# A nanobody at the surface of SecB

SecB is a bacterial chaperone that keeps newly made proteins unfolded for export. The site considered here is largely helical, mixing hydrophobic and charged side chains, with strands and loops completing it. All structures and binding effects described below are computed, and none is measured.

SecB sequence: MTNGNGTPPEAAPPPQLNVLAQYTKDLSFENPNAPASLAPQPQQPAINIQINVGAKALAENEYEVTLSIEGKAEGASSLIFSFELQYAGVFRIVNVPQENLHPLVMIECPRLLFPFAREIIATAVRDGGFPPLMLDPVDFVGLYRQNMDRQAAEAQQASPN

Starting nanobody: EVQLVESGGGVVQPGGSLRLSCAASGFTISGAVMYWYRQAAGIERELIAAIGPFLPPTYVDSVKGRFTISRDNSENTMYLQMNSLRAEDTGLYYCARVKGIPFDKDEKIEAIWGQGTLVTVSS

The predicted pose of the binder on its target:
């Protein structure tokens, strides 16, 4: 039951986000030194992960957001395996002022994609003959903040007058 | 005109609680990602929590389980409930909003800050 008596007036329509599609744009897995790479390693391999978020307008209120994840597992002197994943979704965002959209697209959209990207990577590594690599959750707010801090540092280096 | 006004800071003993408020005017918080930062003396501002319209809030590890960010869209106000406060939580607390239009050729991102509210945790 709506209750409108004695209460302040109606709010604007609430923000909405719809996931219209999700898909792999690119997936590669390399095991270039197989089968030797499958032998027991004298030490735990070093694993390095890089994550980037990109976005592209498709139509009014519709954006393709791509979560790019690259990783390498390296032994003492050689590559054990590497992978690249570009996992994307199409998002419709309405009832949001245009000036608020950049953080929503760059933070909330990739947060929705990440669990799927994590499973795709874990499966690819397992199918490569290794224990599955389960990525830890990503701090997308922190990534966005780093971009803001870099832009602020560049502005301070310019003479503010 | 866009403004953010923090309130609720004060002096509290370790283990105590405070609730900070960030009243927004000139824009509607319901569709925005809103942030809490803090700044200890001589240290750069650090992000501590964020809340958006669609997903659960996020927190840095040092405040997880002790701090809760929330919003009241009808009052256009964001809150930070701070429990189990520690000496290292002392600092100036800012709320912030970031403006950005995606896919603009210039793609400008601008931070909008409040003036801050001081939290002092001392015995």
């Amino acid at each position: 039951m709506t209750n409108g008596n004695g209460t302040p007036p109606e709010a604007a329509p609430p923000p909405q986000l719809n996931v219209l599609a999700q898909y792999t744009k690119d997936l590669s897995f390399e095991n270039p030194n197989a089968p030797a790479s499958l032998a027991p390693q004298p030490q735990q391999p070093a694993i390095n992960i890089q994550i980037n978020v990109g976005a592209k307008a498709l139509a009014e209120n519709e954006y393709e957001v791509t979560l790019s994840i690259e990783g390498k597992a390296e032994g003492a002197s050689s590559l054990i395996f590497s992978f690249e994943l570009q996992y994307a979704g199409v998002f419709r965002i309405v009832n949001v002022p245009q000036e608020n959209l950049h953080p929503l697209v760059m933070i909330e959209c990739p947060r929705l994609l990440f669990p799927f990207a994590r499973e795709i990577i874990a499966t690819a590594v397992r199918d490569g003959g290794f224990p599955p690599l389960m990525l830890d959750p990503v701090d997308f707010v922190g990534l966005y903040r780093q971009n803001m801090d870099r832009q602020a540092a560049e502005a301070q280096q310019a003479s503010p007058n | 005109e866009v403004q953010l006004v923090e309130s609720g800071g004060g002096v509290v003993q370790p283990g105590g609680s405070l609730r900070l408020s960030c009243a927004a005017s000139g824009f509607t918080i319901s569709g925005a990602v809103m942030y809490w930062y803090r700044q200890a003396a001589g240290i750069e501002r650090e992000l501590i929590a964020a809340i958006g319209p669609f997903l659960p809030p996020t927190y840095v590890d040092s405040v997880k389980g002790r701090f809760t960010i929330s919003r009241d869209n009808s009052e256009n106000t964001m809150y930070l409930q701070m429990n189990s406060l520690r000496a290292e939580d002392t600092g100036l607390y800012y709320c912030a909003r970031v403006k950005g239009i995606p896919f603009d050729k210039d793609e400008k991102i601008e931070a909008i800050w409040g003036q801050g509210t001081l939290v002092t945790v001392s015995s």

Numbering runs sequentially along each chain, not by an antibody scheme. Every mutation is in the nanobody, and each variant is compared with its parent, the best design up to that point.

## The CDR2 and CDR3 loops

A32L/G52I/F54N is far less likely to bind than the starting design, by the model. In the parent, F54 of CDR2 nestles among SecB's P15, Q16, L17, I93, L104 and E108, while the nanobody's A32 and G52 only graze the target. The variant cannot be placed reliably. Exchanging the ring for a small polar group could be responsible, as could crowding at the other two positions.

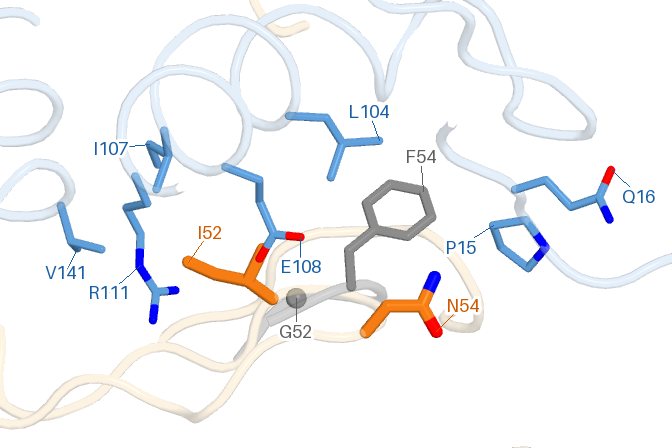
F54N and G52I are overlaid on the parent's pose near SecB's P15, L104 and E108, with old side chains gray, new ones orange and target residues blue. Here and below, any dashes link polar atoms that lie close in one sampled model; the text goes by what most predictions agree on, which may be fewer bonds.

With A32S/I101K/F103P, predicted binding is improved. In CDR1, S32 gains a hydrogen bond to SecB's N100. In CDR3, K101 loosens the contact that isoleucine makes with the target's Q98 and E99, and the new proline keeps only A55 of phenylalanine's SecB partners A55, K56, A57 and Y63. The neighboring P102 trades the target's H102 for Y63. The hydrogen bond or a stiffer loop may outweigh the losses, and this variant becomes the parent.

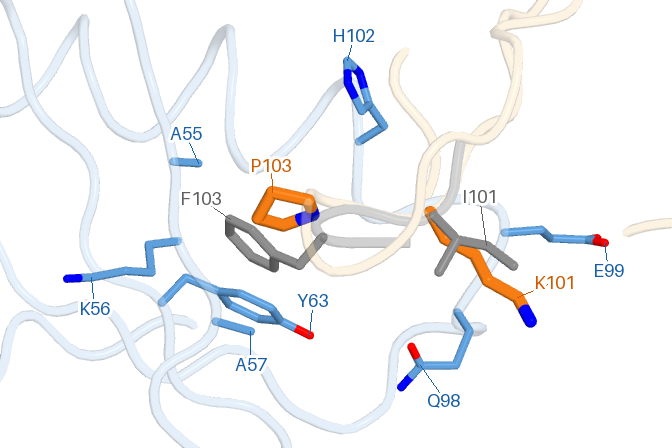
F103P and I101K are shown with SecB's A55, Y63, Q98 and E99.

F54Y/L55T is predicted to be very harmful. The parent's L55 lies against SecB's E108, R111 and L112, and the backbone at both mutated positions hydrogen-bonds to that glutamate. No dependable complex emerges for the variant, but an added hydroxyl on the ring and a shorter, polar neighbor plausibly suit this partly hydrophobic surface poorly.

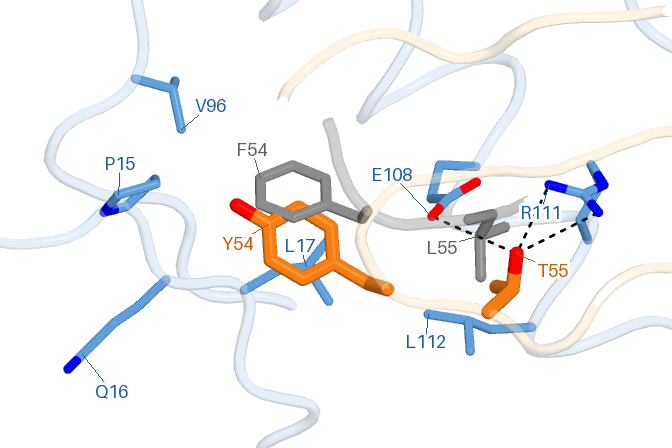
F54Y and L55T appear beside SecB's P15, E108, R111 and L112.

## The face over SecB's V141, Y144 and M148

Y35F/K101I outperforms the parent in silico by a wide margin and is carried forward. Tyrosine at CDR1 position 35 contacts SecB's V141, whereas phenylalanine reaches both V141 and I107. The restored I101 settles against the target's Q98. Removing a hydroxyl near two aliphatic side chains may avoid the cost of stripping water from a polar group, although the two mutations share the credit.

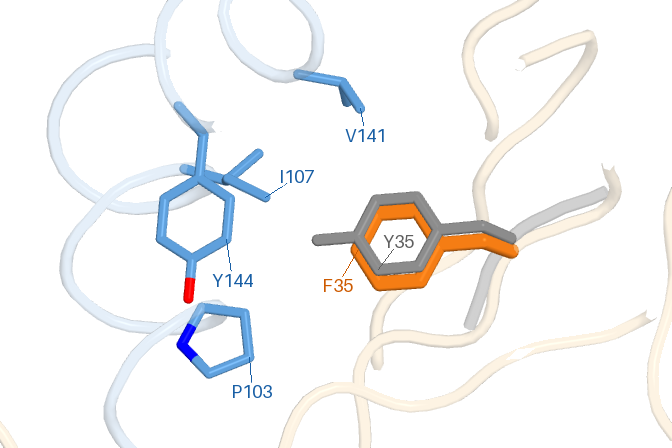
Y35F is shown among SecB's P103, I107, V141 and Y144.

S32A/I109T is predicted to bind more tightly and becomes the new parent. A32 gives up the hydrogen bond to SecB's N100 but still rests against it. In CDR3, T109 keeps isoleucine's contact with the target's H102 and exchanges M148 for a hydrogen bond to Q151, a role that suits a small polar side chain. Elsewhere, the nanobody's F35 gains SecB's Y144, and framework L47 gains SecB's R145. Either mutation could account for the benefit.

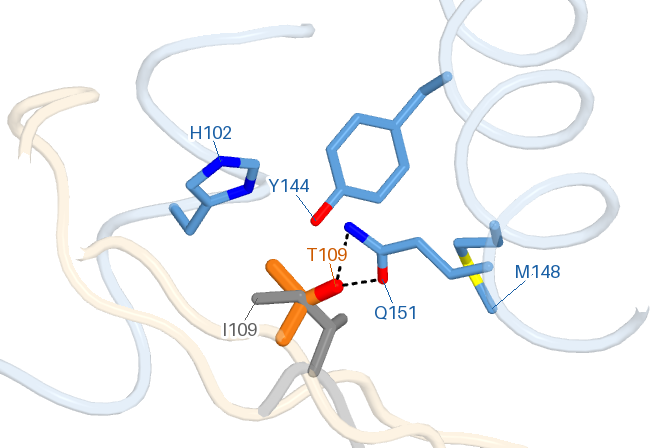
I109T is shown with SecB's H102, M148 and Q151.

Predicted binding is sharply reduced by A50L/K99R. In CDR3, R99 turns a marginal contact with SecB's E99 into a salt bridge, and the framework picks up new contacts. In CDR2, L50 touches the target's V141 as alanine does, but the nanobody's F35 loses that valine. The larger leucine may displace the ring, at a cost the added contacts do not repay.

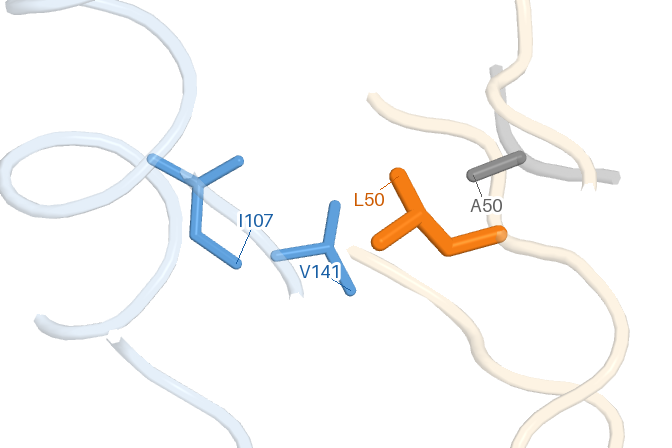
A50L appears next to SecB's I107 and V141.

## Around the three loops

P53T/T58A underperforms badly in silico. At CDR2 position 53, threonine retains SecB's P15 and adds a backbone hydrogen bond to its E108, but loses proline's contact with its L104. A58 scarcely reaches the target's V141, on which the parent's threonine rests. Thinner packing at both places may explain the result.

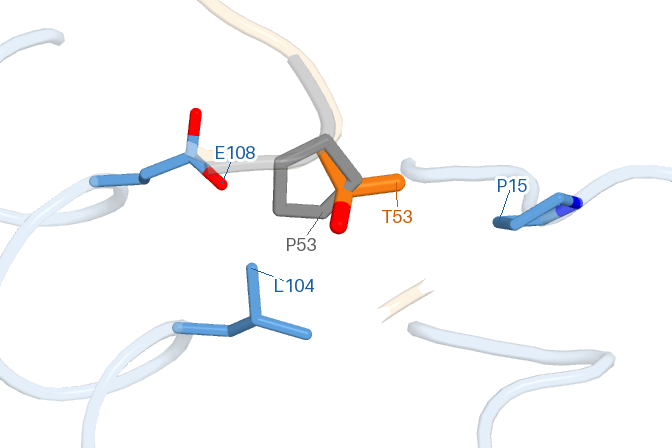
P53T is shown with SecB's P15, L104 and E108.

F27Y/R97N/P103D leaves predicted binding essentially unchanged, and the parent is retained. In CDR3, N97 loses arginine's salt bridge to SecB's E99 and hydrogen bond to its N100. Nanobody positions 27 and 103 have little contact before or after. New contacts from the nanobody's T28 and K99 to the same stretch of SecB may compensate, or the salt bridge may simply be worth little.

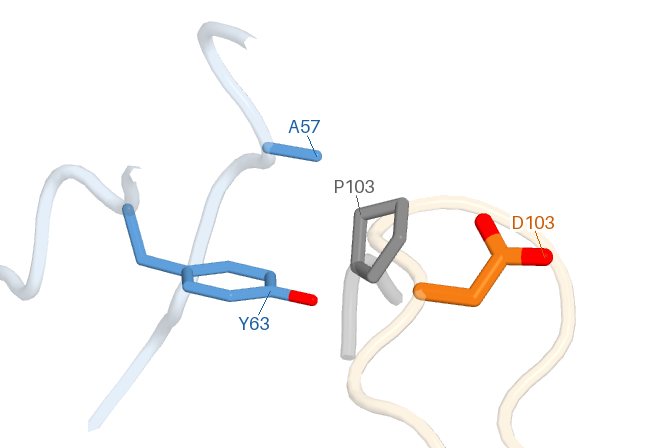
The nanobody's P103D is shown with SecB's A57 and Y63.

F35Y/G52L/V98P is predicted to bind much more weakly. Y35 keeps SecB's V141 and gains its R145, but loses its I107 and Y144. In CDR3, P98 meets the target's P103 in place of Y144 and M148. L52 now presses against SecB's I107 and E108, while the nanobody's L47, P53 and T58 each lose a contact, suggesting that the added bulk disturbs the surrounding fit. No single mutation can be blamed.

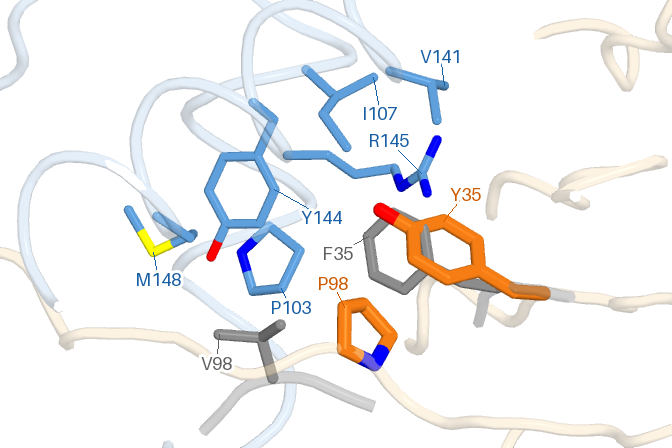
F35Y and V98P appear with SecB's I107, V141, Y144 and M148.

By the model, F54Y/L55E is much less likely to bind. Its placement is too uncertain for new contacts to be read, but the parent's geometry would put the new glutamate beside SecB's like-charged E108 and hydrophobic L112. Both variants containing F54Y fare poorly, yet both also remove L55, so tyrosine's own effect is unresolved.

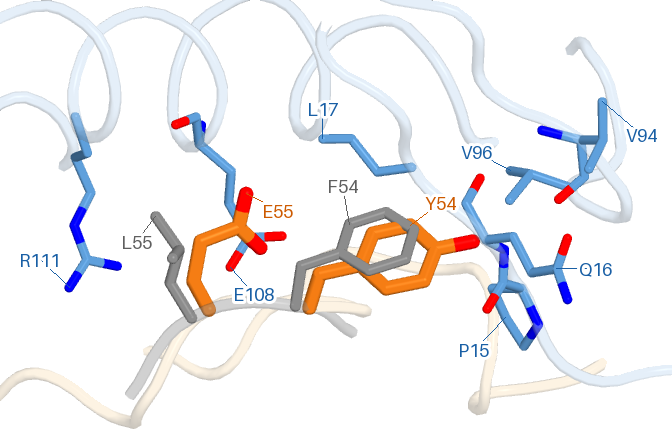
F54Y and L55E are overlaid on the parent's pose near SecB's P15, L17, E108 and R111.

A32S/F35Y/P102Y is predicted to be strongly harmful. The parent's P102, in CDR3, fits among SecB's Y63, L101, H102 and V105, and the variant has no trustworthy pose. Because S32 and Y35 occur together in an earlier parent that does dock, suspicion falls on the bulky tyrosine replacing a compact proline, though the other mutations may contribute.

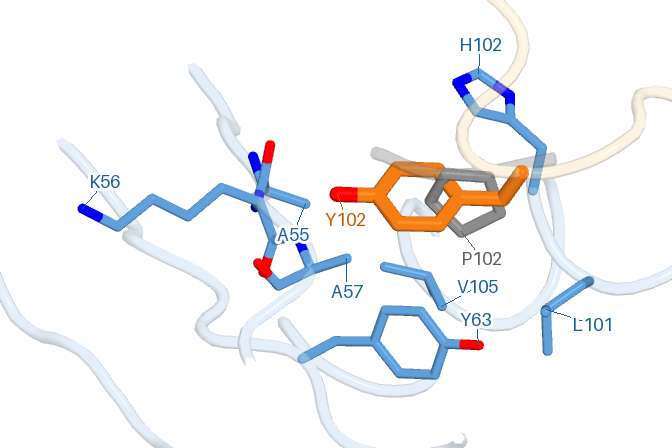
P102Y is shown with SecB's Y63, L101, H102 and V105.

## The aromatic positions and their neighbors

F35R/G100K greatly reduces predicted binding. R35 keeps only V141 of the ring's SecB partners. In CDR3, the parent's G100 forms backbone-to-backbone hydrogen bonds with the target's E99 and H102, whereas lysine merely leans on the histidine. The nanobody shifts, and its V33 leaves SecB's P103 and L104. A charge on a hydrophobic patch and the broken backbone pairing are both plausible causes.

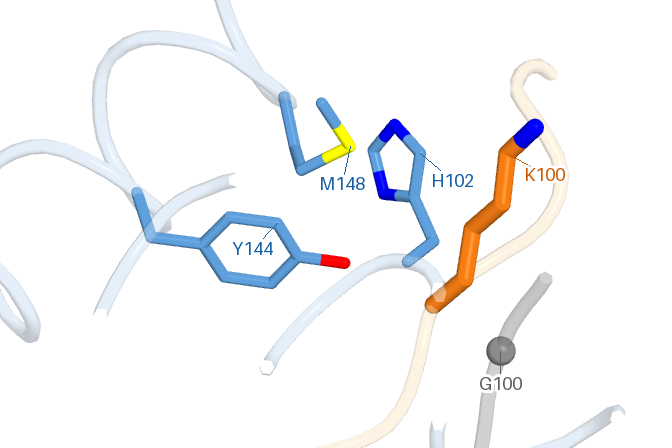
G100K is shown near SecB's H102, Y144 and M148, with the parent overlaid on the variant's pose.

P53I/P103Y is predicted to bind more weakly. I53 preserves proline's contacts with SecB's P15 and L104, adding its V96 and a backbone hydrogen bond to its E108. Y103 makes firmer contact with the target's A57 than proline does. These contacts do not explain the decline.

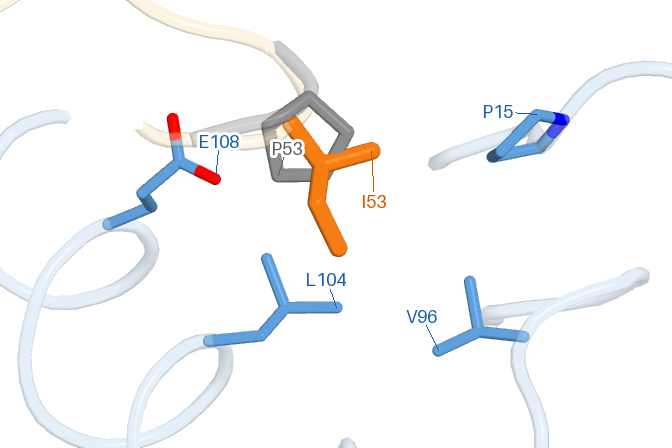
P53I appears among SecB's P15, V96, L104 and E108.

In silico, V33L/F54R underperforms severely. In the parent, V33 of CDR1 lies on SecB's P103 and L104, and F54 meets the same leucine. The model finds no convincing arrangement for the variant. Arginine probably substitutes poorly for a nonpolar ring here, and a larger side chain at position 33 may add crowding.

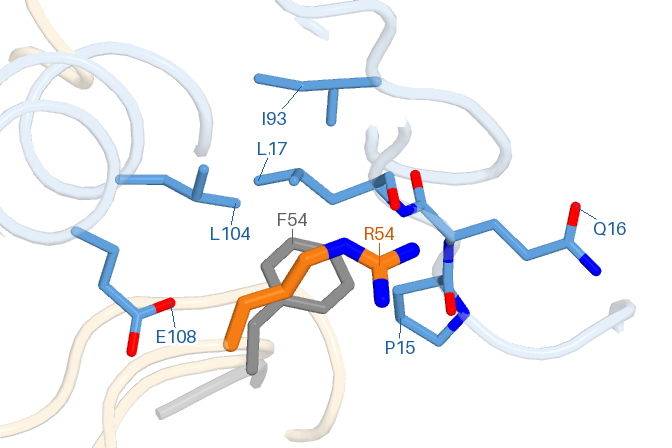
F54R is overlaid on the parent's pose among SecB's P15, L17, I93, L104 and E108.

For F35W/G100R, predicted binding is much reduced. W35 keeps SecB's V141 and Y144 but trades its I107 for R145. R100 retains the backbone pairing with the target's E99 and still hydrogen-bonds to its H102, though no longer backbone to backbone. The nanobody's P102 loses SecB's Y63 and V105, and T109 loses SecB's H102. Replacing glycine may distort CDR3, and tryptophan may be too large for its place.

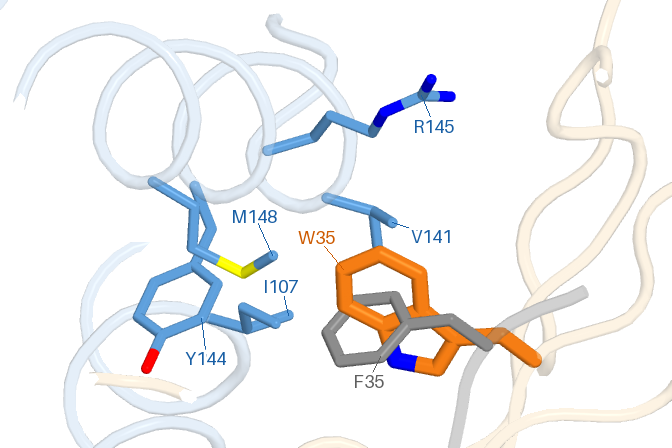
F35W is shown with SecB's I107, V141, Y144 and R145.

## The whole interface

The best design overall is the one produced by S32A/I109T. With positions 32 and 101 back at their original residues, it differs from the start by Y35F/F103P/I109T. It is predicted to bind far more tightly than the start, and its interface is modelled with confidence.

Final nanobody: EVQLVESGGGVVQPGGSLRLSCAASGFTISGAVMFWYRQAAGIERELIAAIGPFLPPTYVDSVKGRFTISRDNSENTMYLQMNSLRAEDTGLYYCARVKGIPPDKDEKTEAIWGQGTLVTVSS

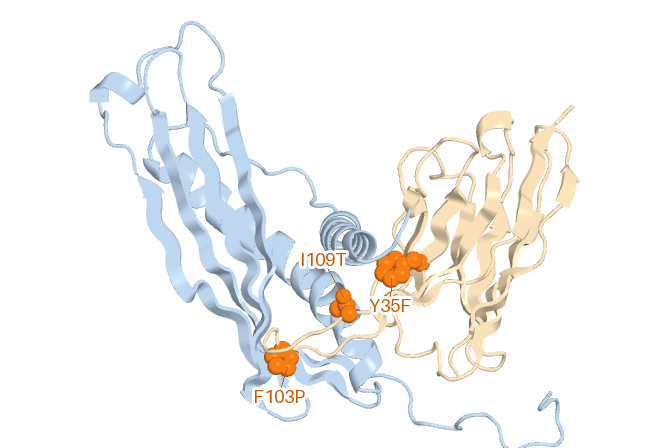
The final complex shows SecB in pale blue and the nanobody in pale orange, with the side chains from Y35F/F103P/I109T as orange spheres.

The predictions favor a binder with closely fitted hydrophobic side chains: F54 against SecB's P15, L17 and L104, L55 beside its L112, and F35 against its I107, V141 and Y144. Compact residues support them at nanobody positions 33, 50, 52, 53, 58 and 98. In CDR3, the favored pattern is G100 for backbone pairing, P102 for a snug fit by SecB's Y63 and V105, and a small polar T109 near its Q151. Nanobody positions 27, 97 and 103 appear more tolerant.

The predictions disfavor polar or charged replacements at binder positions 35, 54 and 55, extra bulk at 50, 52, 100 and 102, and loss of the proline at 53. Because every variant combines mutations, these preferences remain inferences. Taken together, they favor preserving the hydrophobic fit and backbone pairing over adding a salt bridge or hydrogen bond at their expense.